# Mutating a minibinder against an Immunity 26 family protein

The target is a bacterial Immunity 26/phosphotriesterase HocA family protein.

Target sequence: MSKKQRRTIGSIFKLPVDDYFVHGQILDDTEIVVFDTKGRKIEDPGEIVLQPILFRVSANSDAILDGHWLKIGKAKISKELSKPIPRYIQDALSPDKYEIYERGVTRKATRDECLGLECVAVWAVNHVTDRVRDHYNGVPNVWLQQCTLQC

Starting binder: MSKEEKIFKAIQKYYPDLYENIEISFSQMFDLFRKAGKRLGYSSDELYDALFSDEVKSVVEELIEELKSR

Backbone model:
């Protein structure tokens, strides 16, 4: 069902995955956080945001705007989730060169500074769904493997 | 729409097979658009205004072929 929604910071949404769903929260910029709520009978936004965090990504804004993830309420964003999360960029032609990216600003960085970071990406709805599914199935997510800098 | 989202929308629209086949990483694709802008002499703002142009797409295609030939 396609239902138009506004992207309101702090809104709690349902993210459907196969025959279940999880919850997330709209953050600043294009970011969202996904909570570990599979199989939990929780509908109170204030309780949802206390659940463990699965991951935090930038996601296509149409996930909310076009109603793929339906809003069910609003909750305060924690101070930790209000802070930007760094991402890396690896130079395509000089693969030994890296930058750290935060909210449109880049700086030169070493490979060591980028270890464990995810690369700059904006995730499509289906790829976020895949990441949640892979988590609960206990298998690696190929998009995350490609995006995360490993030793 | 943020600059990152515009670039990833272009990747999703013009290179769905690469995105699905994982032949070129997300980091490489993101950077190839930045390099295409530099090769065309665009400022950052000019690149983001032109992301869906034939000129940018053509240079990105050249860069992809260069990477595949390495």
């Amino acid at each position: 069902m396609s239902k138009k929604q506004r992207r309101t910071i702090g809104s709690i949404f349902k993210l459907p995955v196969d025959d279940y769903f999880v919850h997330g929260q709209i953050l600043d910029d294009t970011e969202i956080v996904v909570f570990d709520t599979k199989g939990r009978k929780i509908e109170d936004p204030g309780e949802i945001v206390l659940q463990p965090i699965l991951f935090r990504v930038s996601a296509n804004s149409d996930a909310i705007l076009d109603g793929h993830w339906l809003k069910i309420g609003k909750a305060k964003i924690s101070k930790e989730l209000s802070k930007p999360i760094p991402r890396y960029i690896q130079d395509a032609l000089s693969p030994d060169k890296y930058e750290i990216y935060e909210r449109g600003v880049t700086r030169k960085a070493t490979r060591d500074e980028c270890l464990g970071l995810e690369c700059v990406a904006v995730w499509a709805v289906n790829h976020v769904t895949d990441r949640v599914r892979d988590h609960y199935n206990g298998v690696p997510n190929v998009w995350l493997q490609q995006c995360t800098l490993q030793c | 729409m943020s600059k990152e989202e515009k670039i990833f929308k272009a990747i999703q629209k013009y290179y769905p097979d690469l995105y699905e086949n994982i032949e070129i990483s997300f980091s490489q694709m993101f950077d190839l658009f930045r390099k295409a802008g530099k090769r065309l002499g665009y400022s950052s703002d000019e690149l983001y205004d032109a992301l869906f142009s034939d000129e940018v797409k053509s240079v990105v295609e050249e860069l992809i072929e260069e990477l595949k030939s390495r």

Every structure and binding outcome below comes from computation, and none has been measured.

## 1. Asp31Arg

Introduce Asp31Arg and what you get is a large decline in predicted binding. Asp31, in the binder's second helix, hydrogen bonds to the backbone of target Ala92 and sits against the like-charged target Asp91. Arginine looks like a natural partner for that acid, yet the mutant has no reliable bound model. Its long side chain may simply not fit. The starting design remains the running best.

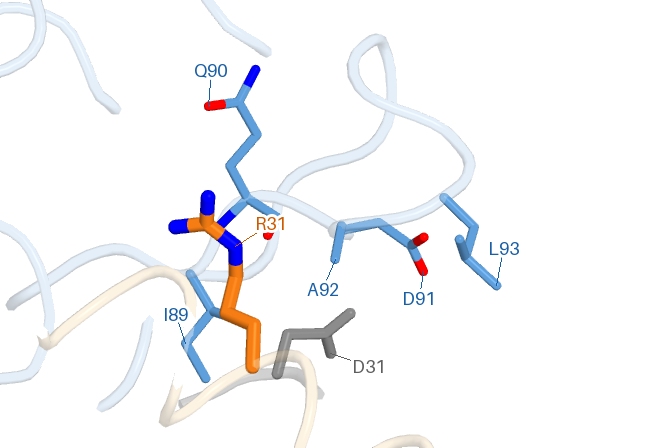
Asp31Arg laid onto the earlier pose near target Asp91 and Ala92, with the old side chain gray, the new one orange and target residues blue. Here and below, any dashes link polar atoms that lie close in one sampled model; the text goes by what most predictions agree on, which may be fewer bonds.

## 2. Phe8Tyr/Leu32Tyr/Lys35Arg

The sequence containing Phe8Tyr/Leu32Tyr/Lys35Arg is predicted to bind far more loosely and is dropped. In the running best, Phe8 of helix 1 lies on target Val120, Ala121 and Val122. In helix 2, Leu32 touches target Ala92 and Lys35 forms a salt bridge with target Asp91. Each replacement is bulkier, so crowding is plausible, but the mutant cannot be placed with confidence and no single mutation can be blamed.

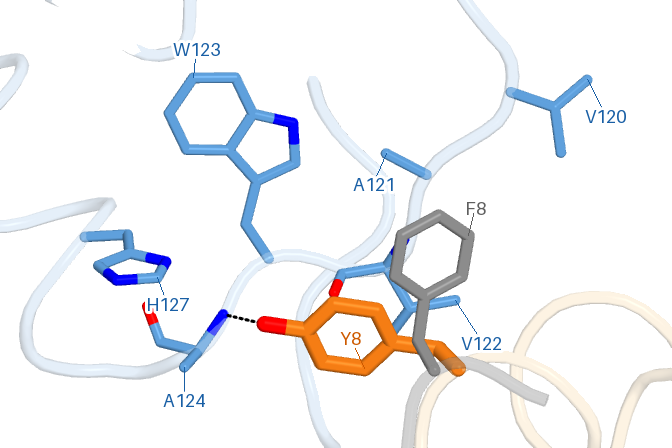
Phe8Tyr beside target Val120, Ala121 and Val122.

## 3. Phe26Asp

Consider Phe26Asp, which greatly worsens predicted binding and is not kept. Phe26, at the start of binder helix 2, rests against target Ala121 and Trp143, while its backbone hydrogen bonds to target Gln146. With aspartate, no convincing complex emerges. The likely cost is losing a large nonpolar ring and putting a charge where it would be partly shielded from water.

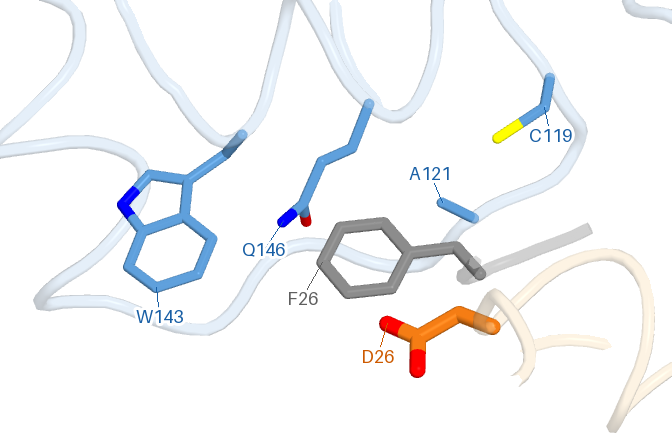
Phe26Asp with target Cys119, Ala121, Trp143 and Gln146.

## 4. Lys9Arg/Asp31Leu

When introduced into this binder, Lys9Arg/Asp31Leu has essentially no effect on predicted binding, so the running best stands. Arg9 in helix 1 preserves lysine's salt bridge to target Asp62. Leu31 touches target Ile89 and Asp91, removing the charge repulsion but also the hydrogen bond to target Ala92. Those effects may cancel, although the paired mutations could also mask each other.

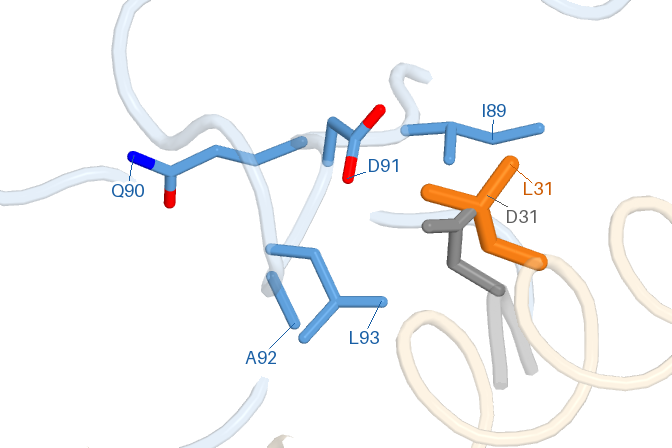
Asp31Leu beside the target stretch from Ile89 to Leu93.

## 5. Ser2Gln/Phe30Glu/Leu63Tyr

When Ser2Gln/Phe30Glu/Leu63Tyr is applied, binding is expected to persist about unchanged, and the mutations are not adopted. Phe30 in helix 2 lies against target Ile89 and Val120, whereas Glu30 touches target Ala121 and hydrogen bonds to the backbone of target Val122. Tyr63 in helix 4 makes fuller contact with target Leu93 than leucine does, and binder position 2 stays peripheral. The new contacts may compensate for the missing ring.

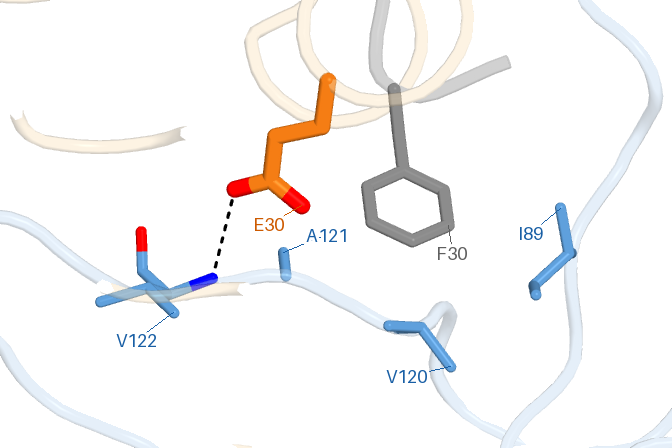
Phe30Glu with target Ile89, Val120, Ala121 and Val122.

## 6. Glu5Leu

After Glu5Leu, the binder is predicted to bind much more loosely, so Glu5 stays. This helix 1 residue hydrogen bonds to both the side chain and backbone of target Ser61 and touches target Asn60 and Val122. Leucine's side chain cannot make hydrogen bonds, and the mutant finds no dependable placement, suggesting that this polar anchor helps position the helix.

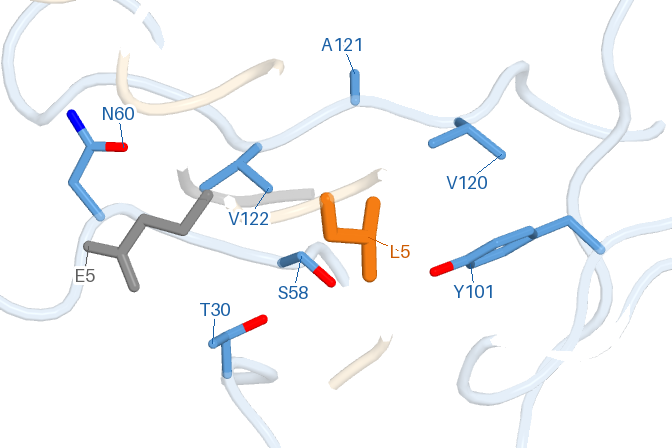
Glu5Leu laid onto the earlier pose near target Thr30, Asn60 and Val122.

## 7. Ile24Val

Introduce Ile24Val and you get no real shift in computed binding. Ile24, in a binder loop, only grazes target Gln146, and the shorter valine makes no lasting contact. Trimming a side chain that hardly reaches the target presumably costs little. The running best is unchanged.

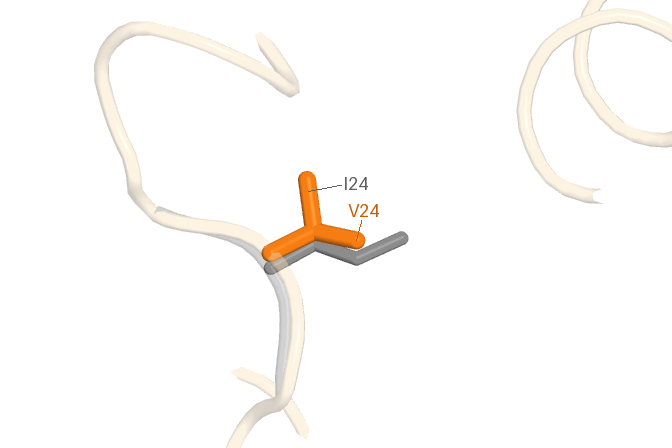
Ile24Val, with no target residue close enough to be drawn.

## 8. Lys35Phe

The sequence containing Lys35Phe is expected to bind far more loosely and is discarded. Binder Lys35 does two jobs: its amine pairs with target Asp91, and it also leans on target Leu93. Phenylalanine offers nonpolar surface but no charge, and the modelled complex becomes unreliable. The lost salt bridge, the rigid bulk of the ring, or both could be responsible.

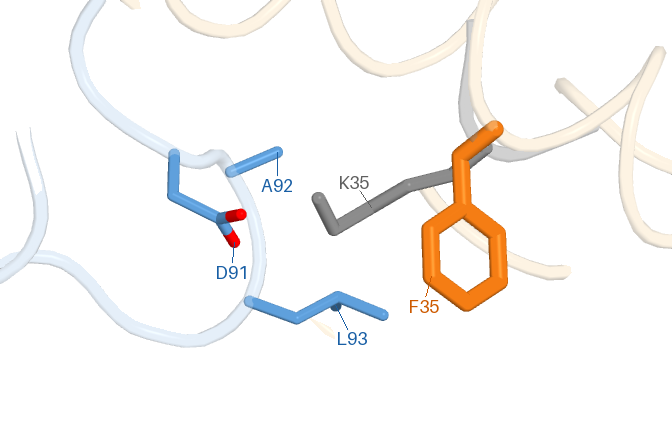
Lys35Phe with target Asp91, Ala92 and Leu93.

## 9. Tyr19Asn/Ser27Gln

Consider Tyr19Asn/Ser27Gln, which improves predicted binding and becomes the running best. Binder loop position 19 touches target His127 with either side chain. In helix 2, Gln27 keeps serine's hydrogen bond to the backbone of target Gln90 and its contact with target Cys119, and now also lies against target Ile89 and Gln90.

The longer reach is an attractive explanation, but neither mutation is tested alone. Contacts also change elsewhere: binder Ser2 and Glu4 gain hydrogen bonds to target Thr30 and Ser58, respectively, while binder Glu5 loses some packing.

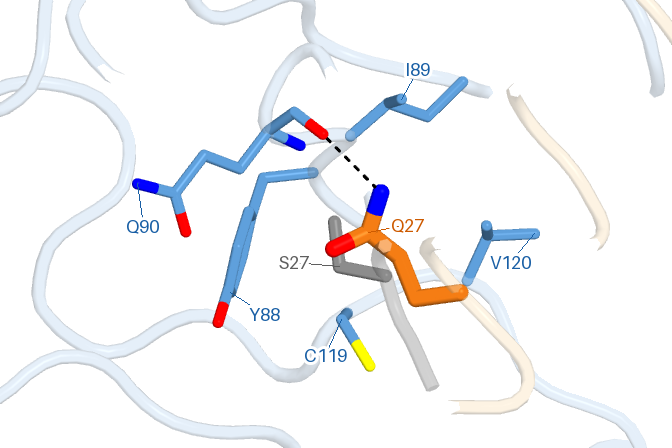
Ser27Gln among target Ile89, Gln90 and Cys119.

## 10. Lys3His

When introduced into the new running best, Lys3His impairs predicted binding and is dropped. Lys3 in helix 1 only brushes target Tyr101 and Gly104, and histidine has no stable contact, so the local picture explains little. The cost may be indirect, since the neighboring hydrogen bonds from binder Ser2 to target Thr30 and binder Glu4 to target Ser58 disappear.

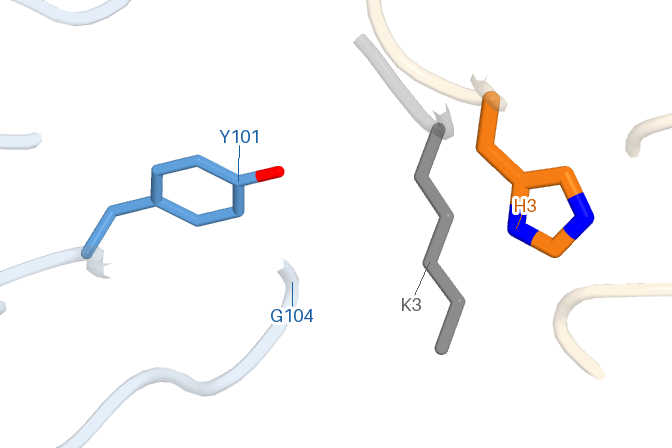
Lys3His near target Tyr101 and Gly104.

## 11. Phe26Tyr

When Phe26Tyr is applied, binding is expected to weaken, so the running best keeps Phe26. That ring now sits on target Val120, Ala121 and Val122, while tyrosine holds no consistent contact. The only chemical difference is a hydroxyl, which suggests that this nonpolar patch is a poor home for the extra length and polarity.

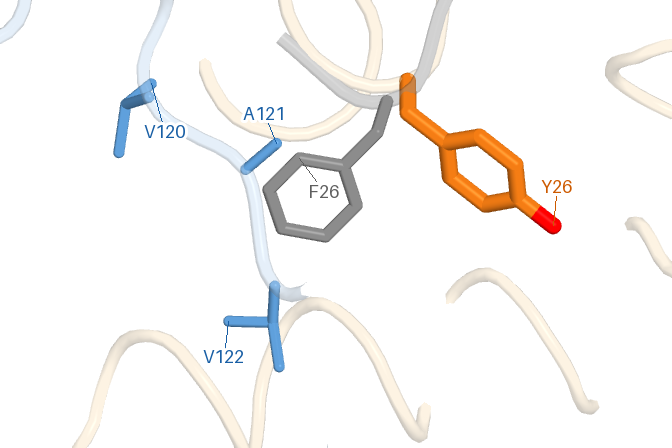
Phe26Tyr with target Val120, Ala121 and Val122.

## 12. Glu5Ala

After Glu5Ala, the binder is predicted to bind more loosely, and the mutation is rejected. In the running best, Glu5 hydrogen bonds to target Thr30 and Ser61. With alanine the binder shifts, leaving Ala5 in faint contact with target Tyr101 and Gly104 and binder Glu4 bonded to target Thr106. As with leucine, losing the carboxylate appears to unseat helix 1.

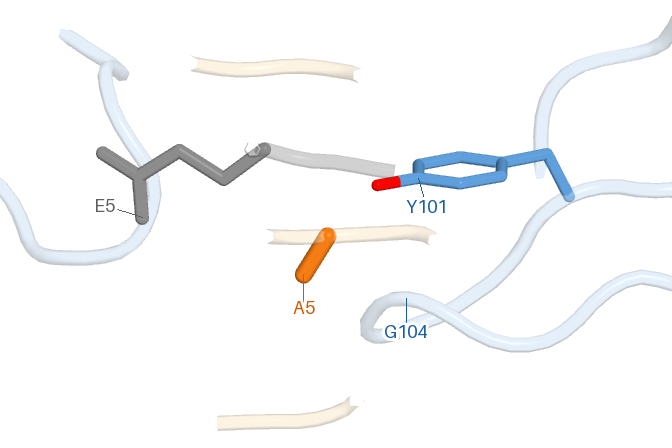
Glu5Ala near target Tyr101 and Gly104, with the old binder laid onto the new pose.

## 13. Glu4Gln/Leu32Ala

Introduce Glu4Gln/Leu32Ala and the result is a steep decline in predicted binding. Binder Glu4 hydrogen bonds to target Ser58 and Tyr101 but lies near target Asp29, so a neutral amide might seem helpful. Meanwhile, alanine removes most of the Leu32 side chain that covers target Ala92. No trustworthy complex is obtained, and either mutation could be the cause. Neither is carried forward.

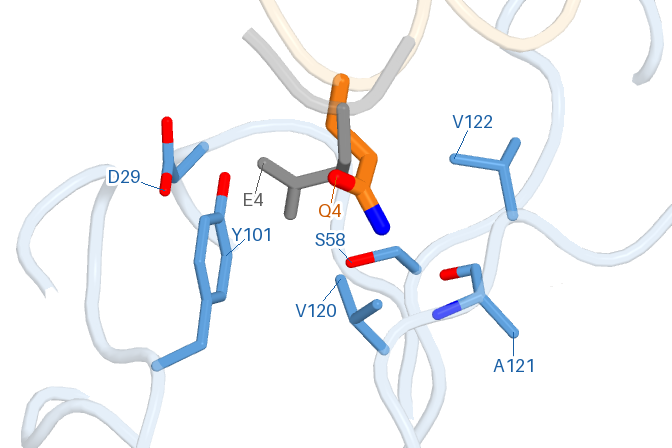
Glu4Gln laid onto the earlier pose near target Asp29, Ser58 and Tyr101.

## 14. Ser2Glu

The sequence containing Ser2Glu is computed to bind about as tightly as the running best, which stays. Binder Ser2 hydrogen bonds to target Thr30, which glutamate only skims. Binder Met1, however, picks up a backbone hydrogen bond to target Asp29 and a contact with target Tyr101. The binder's N-terminus seems able to trade one arrangement for another.

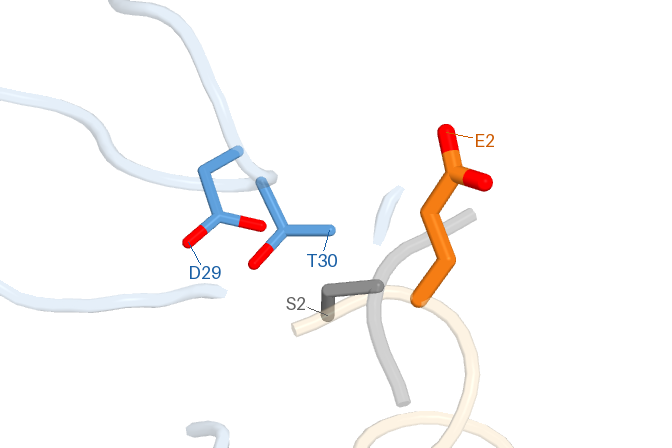
Ser2Glu beside target Asp29 and Thr30.

## 15. Leu32Ala/Lys35Met/Arg70Asn

Consider Leu32Ala/Lys35Met/Arg70Asn, which sharply worsens predicted binding and is set aside. All three original residues grip one target loop: Leu32 covers target Ala92, Lys35 pairs with target Asp91, and the C-terminal Arg70 hydrogen bonds to the backbone of target Leu93. The mutant has no well-defined bound position. Removing bulk and positive charge together probably releases this loop, though the individual contributions cannot be separated.

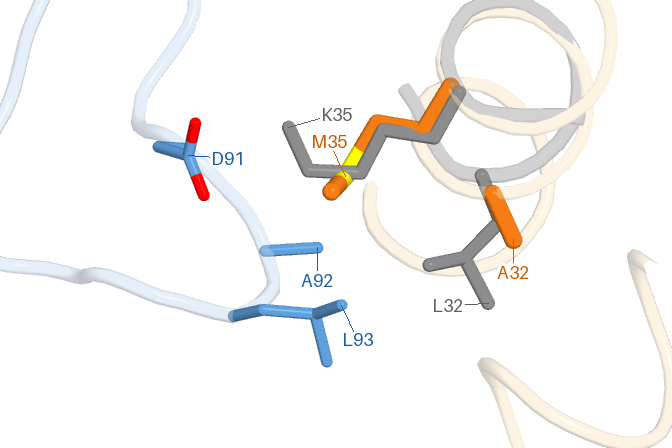
Lys35Met and Leu32Ala laid onto the earlier pose at target Asp91, Ala92 and Leu93.

## 16. Asn19Phe/Phe26Tyr/Gln27Ser

When introduced into this binder, Asn19Phe/Phe26Tyr/Gln27Ser impairs modelled binding, leaving the running best in place. Phe19 still touches target His127. Tyr26 hydrogen bonds to that histidine and meets target Ala121 and Trp123, but leaves target Val120 and Val122. Ser27 gives up glutamine's packing against target Ile89 and Gln90. The outcome fits that of Phe26Tyr alone, although the other mutations may contribute.

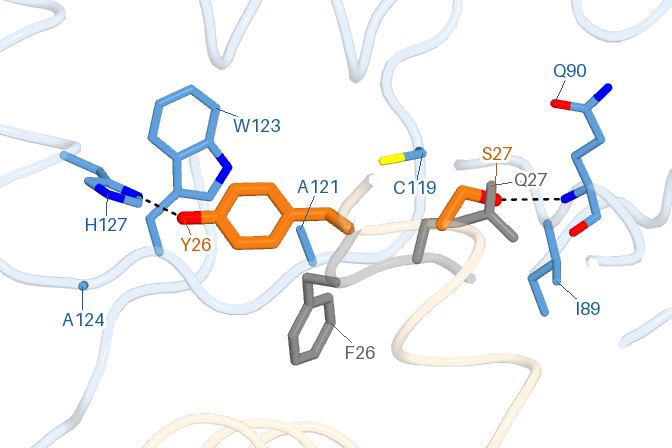
Phe26Tyr and Gln27Ser with target Ile89, Gln90, Ala121, Trp123 and His127.

## 17. Asp31Ser

When Asp31Ser is applied, binding is expected to strengthen, and this mutant becomes the running best. Binder Asp31 sits near the acidic target residues Asp91 and Glu99. Serine removes that repulsion while keeping the hydrogen bond to the backbone of target Ala92, and binder Leu32 and Glu66 gain contact with target Leu93.

This suggests a consistent reading of position 31. Arginine is probably too large, leucine sheds the charge but sacrifices the hydrogen bond, and serine is small, neutral and still able to bond.

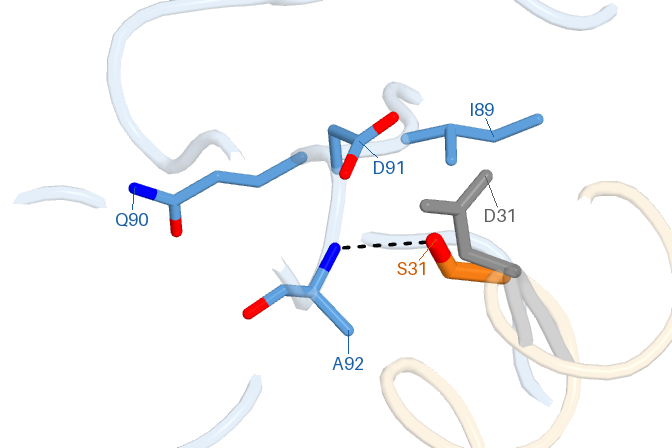
Asp31Ser with target Ile89, Gln90, Asp91 and Ala92.

## 18. Ser25Thr/Leu67Met

After Ser25Thr/Leu67Met, the binder is predicted to bind more loosely, so neither mutation is kept. Binder loop position 25 remains at the fringe of target Gln146, and position 67 in helix 4 touches target Leu93 either way. These contacts do not explain the decline. Small indirect shifts might, as binder Glu66 loses contact with target Leu93 and binder Gln27 no longer packs against target Gln90.

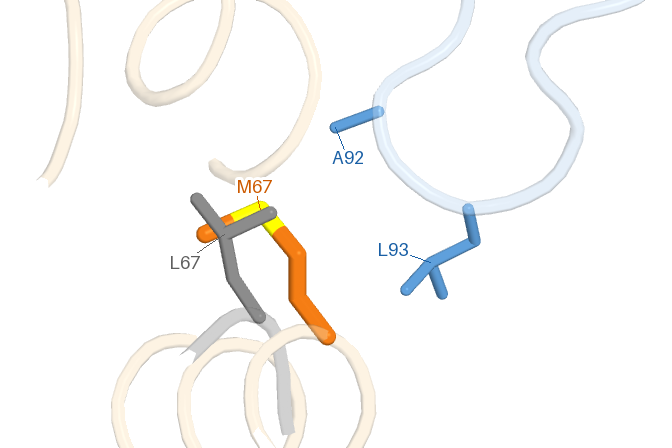
Leu67Met beside target Ala92 and Leu93.

## 19. Ala10Val/Lys13Arg/Ile22Leu

Introduce Ala10Val/Lys13Arg/Ile22Leu and what you get is an improvement in predicted binding, and a new running best. Positions 10 and 13 in helix 1 make no persistent target contact before or after. In the binder loop, Ile22 touches target Trp143, and Leu22 reaches target Val142 as well. Nearby, binder Asn19 and Glu20 gain hydrogen bonds to target Gln146 and His127, respectively, although binder Ser2 and Glu5 lose bonds to target Thr30. Leucine's different branching may seat the loop better, but the credit belongs to the set.

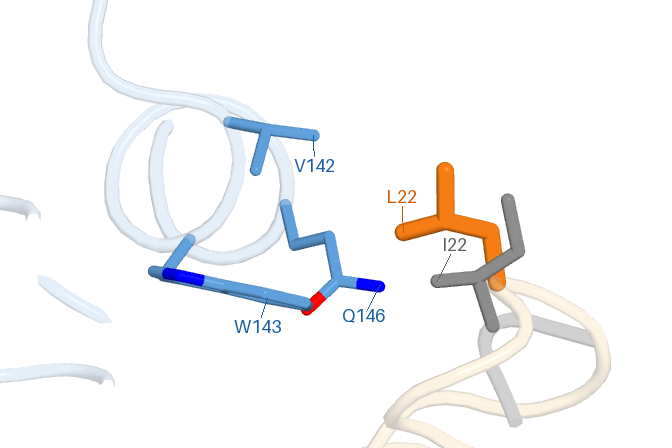
Ile22Leu with target Val142, Trp143 and Gln146.

## The overall best design

The best design carries Ala10Val/Lys13Arg/Tyr19Asn/Ile22Leu/Ser27Gln/Asp31Ser. It is predicted to bind far better than the start, with a confidently modelled interface.

Final sequence: MSKEEKIFKVIQRYYPDLNENLEISFQQMFSLFRKAGKRLGYSSDELYDALFSDEVKSVVEELIEELKSR

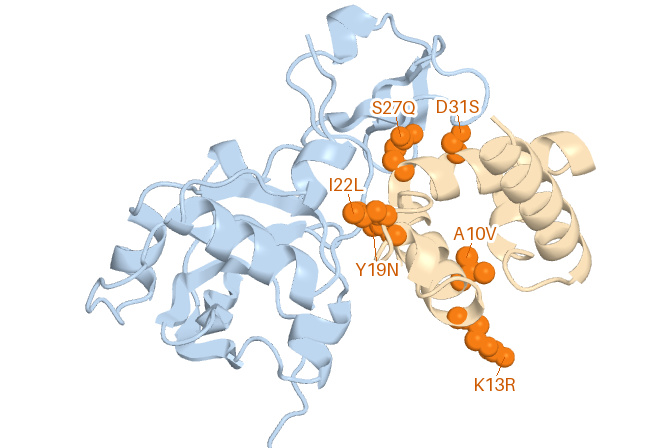
The final complex, with the target pale blue, the binder pale orange and side chains that differ from the start shown as orange spheres.

## What this target wants from a binder

The predictions favor a close fit around the target stretch from Ile89 to Leu93. On the binder, that means a small, neutral hydrogen bonder at 31 and lysine at 35 to pair with target Asp91. Glutamine at 27 and leucine at 32 also look favorable, though their evidence comes only from combined mutations.

The target's nonpolar strip from Val120 to Val122 favors phenylalanine at binder position 26, with binder Phe8 alongside, and the best model puts binder Leu22 against target Val142 and Trp143. Helix 1 does best with glutamate at 5 bonding to target Ser61, while either lysine or arginine at 9 can reach target Asp62.

The predictions argue against arginine or an acid at binder position 31, an aromatic ring at 35, added polarity at 26, nonpolar residues at 5 and histidine at 3. Binder positions 2 and 24 appear more forgiving.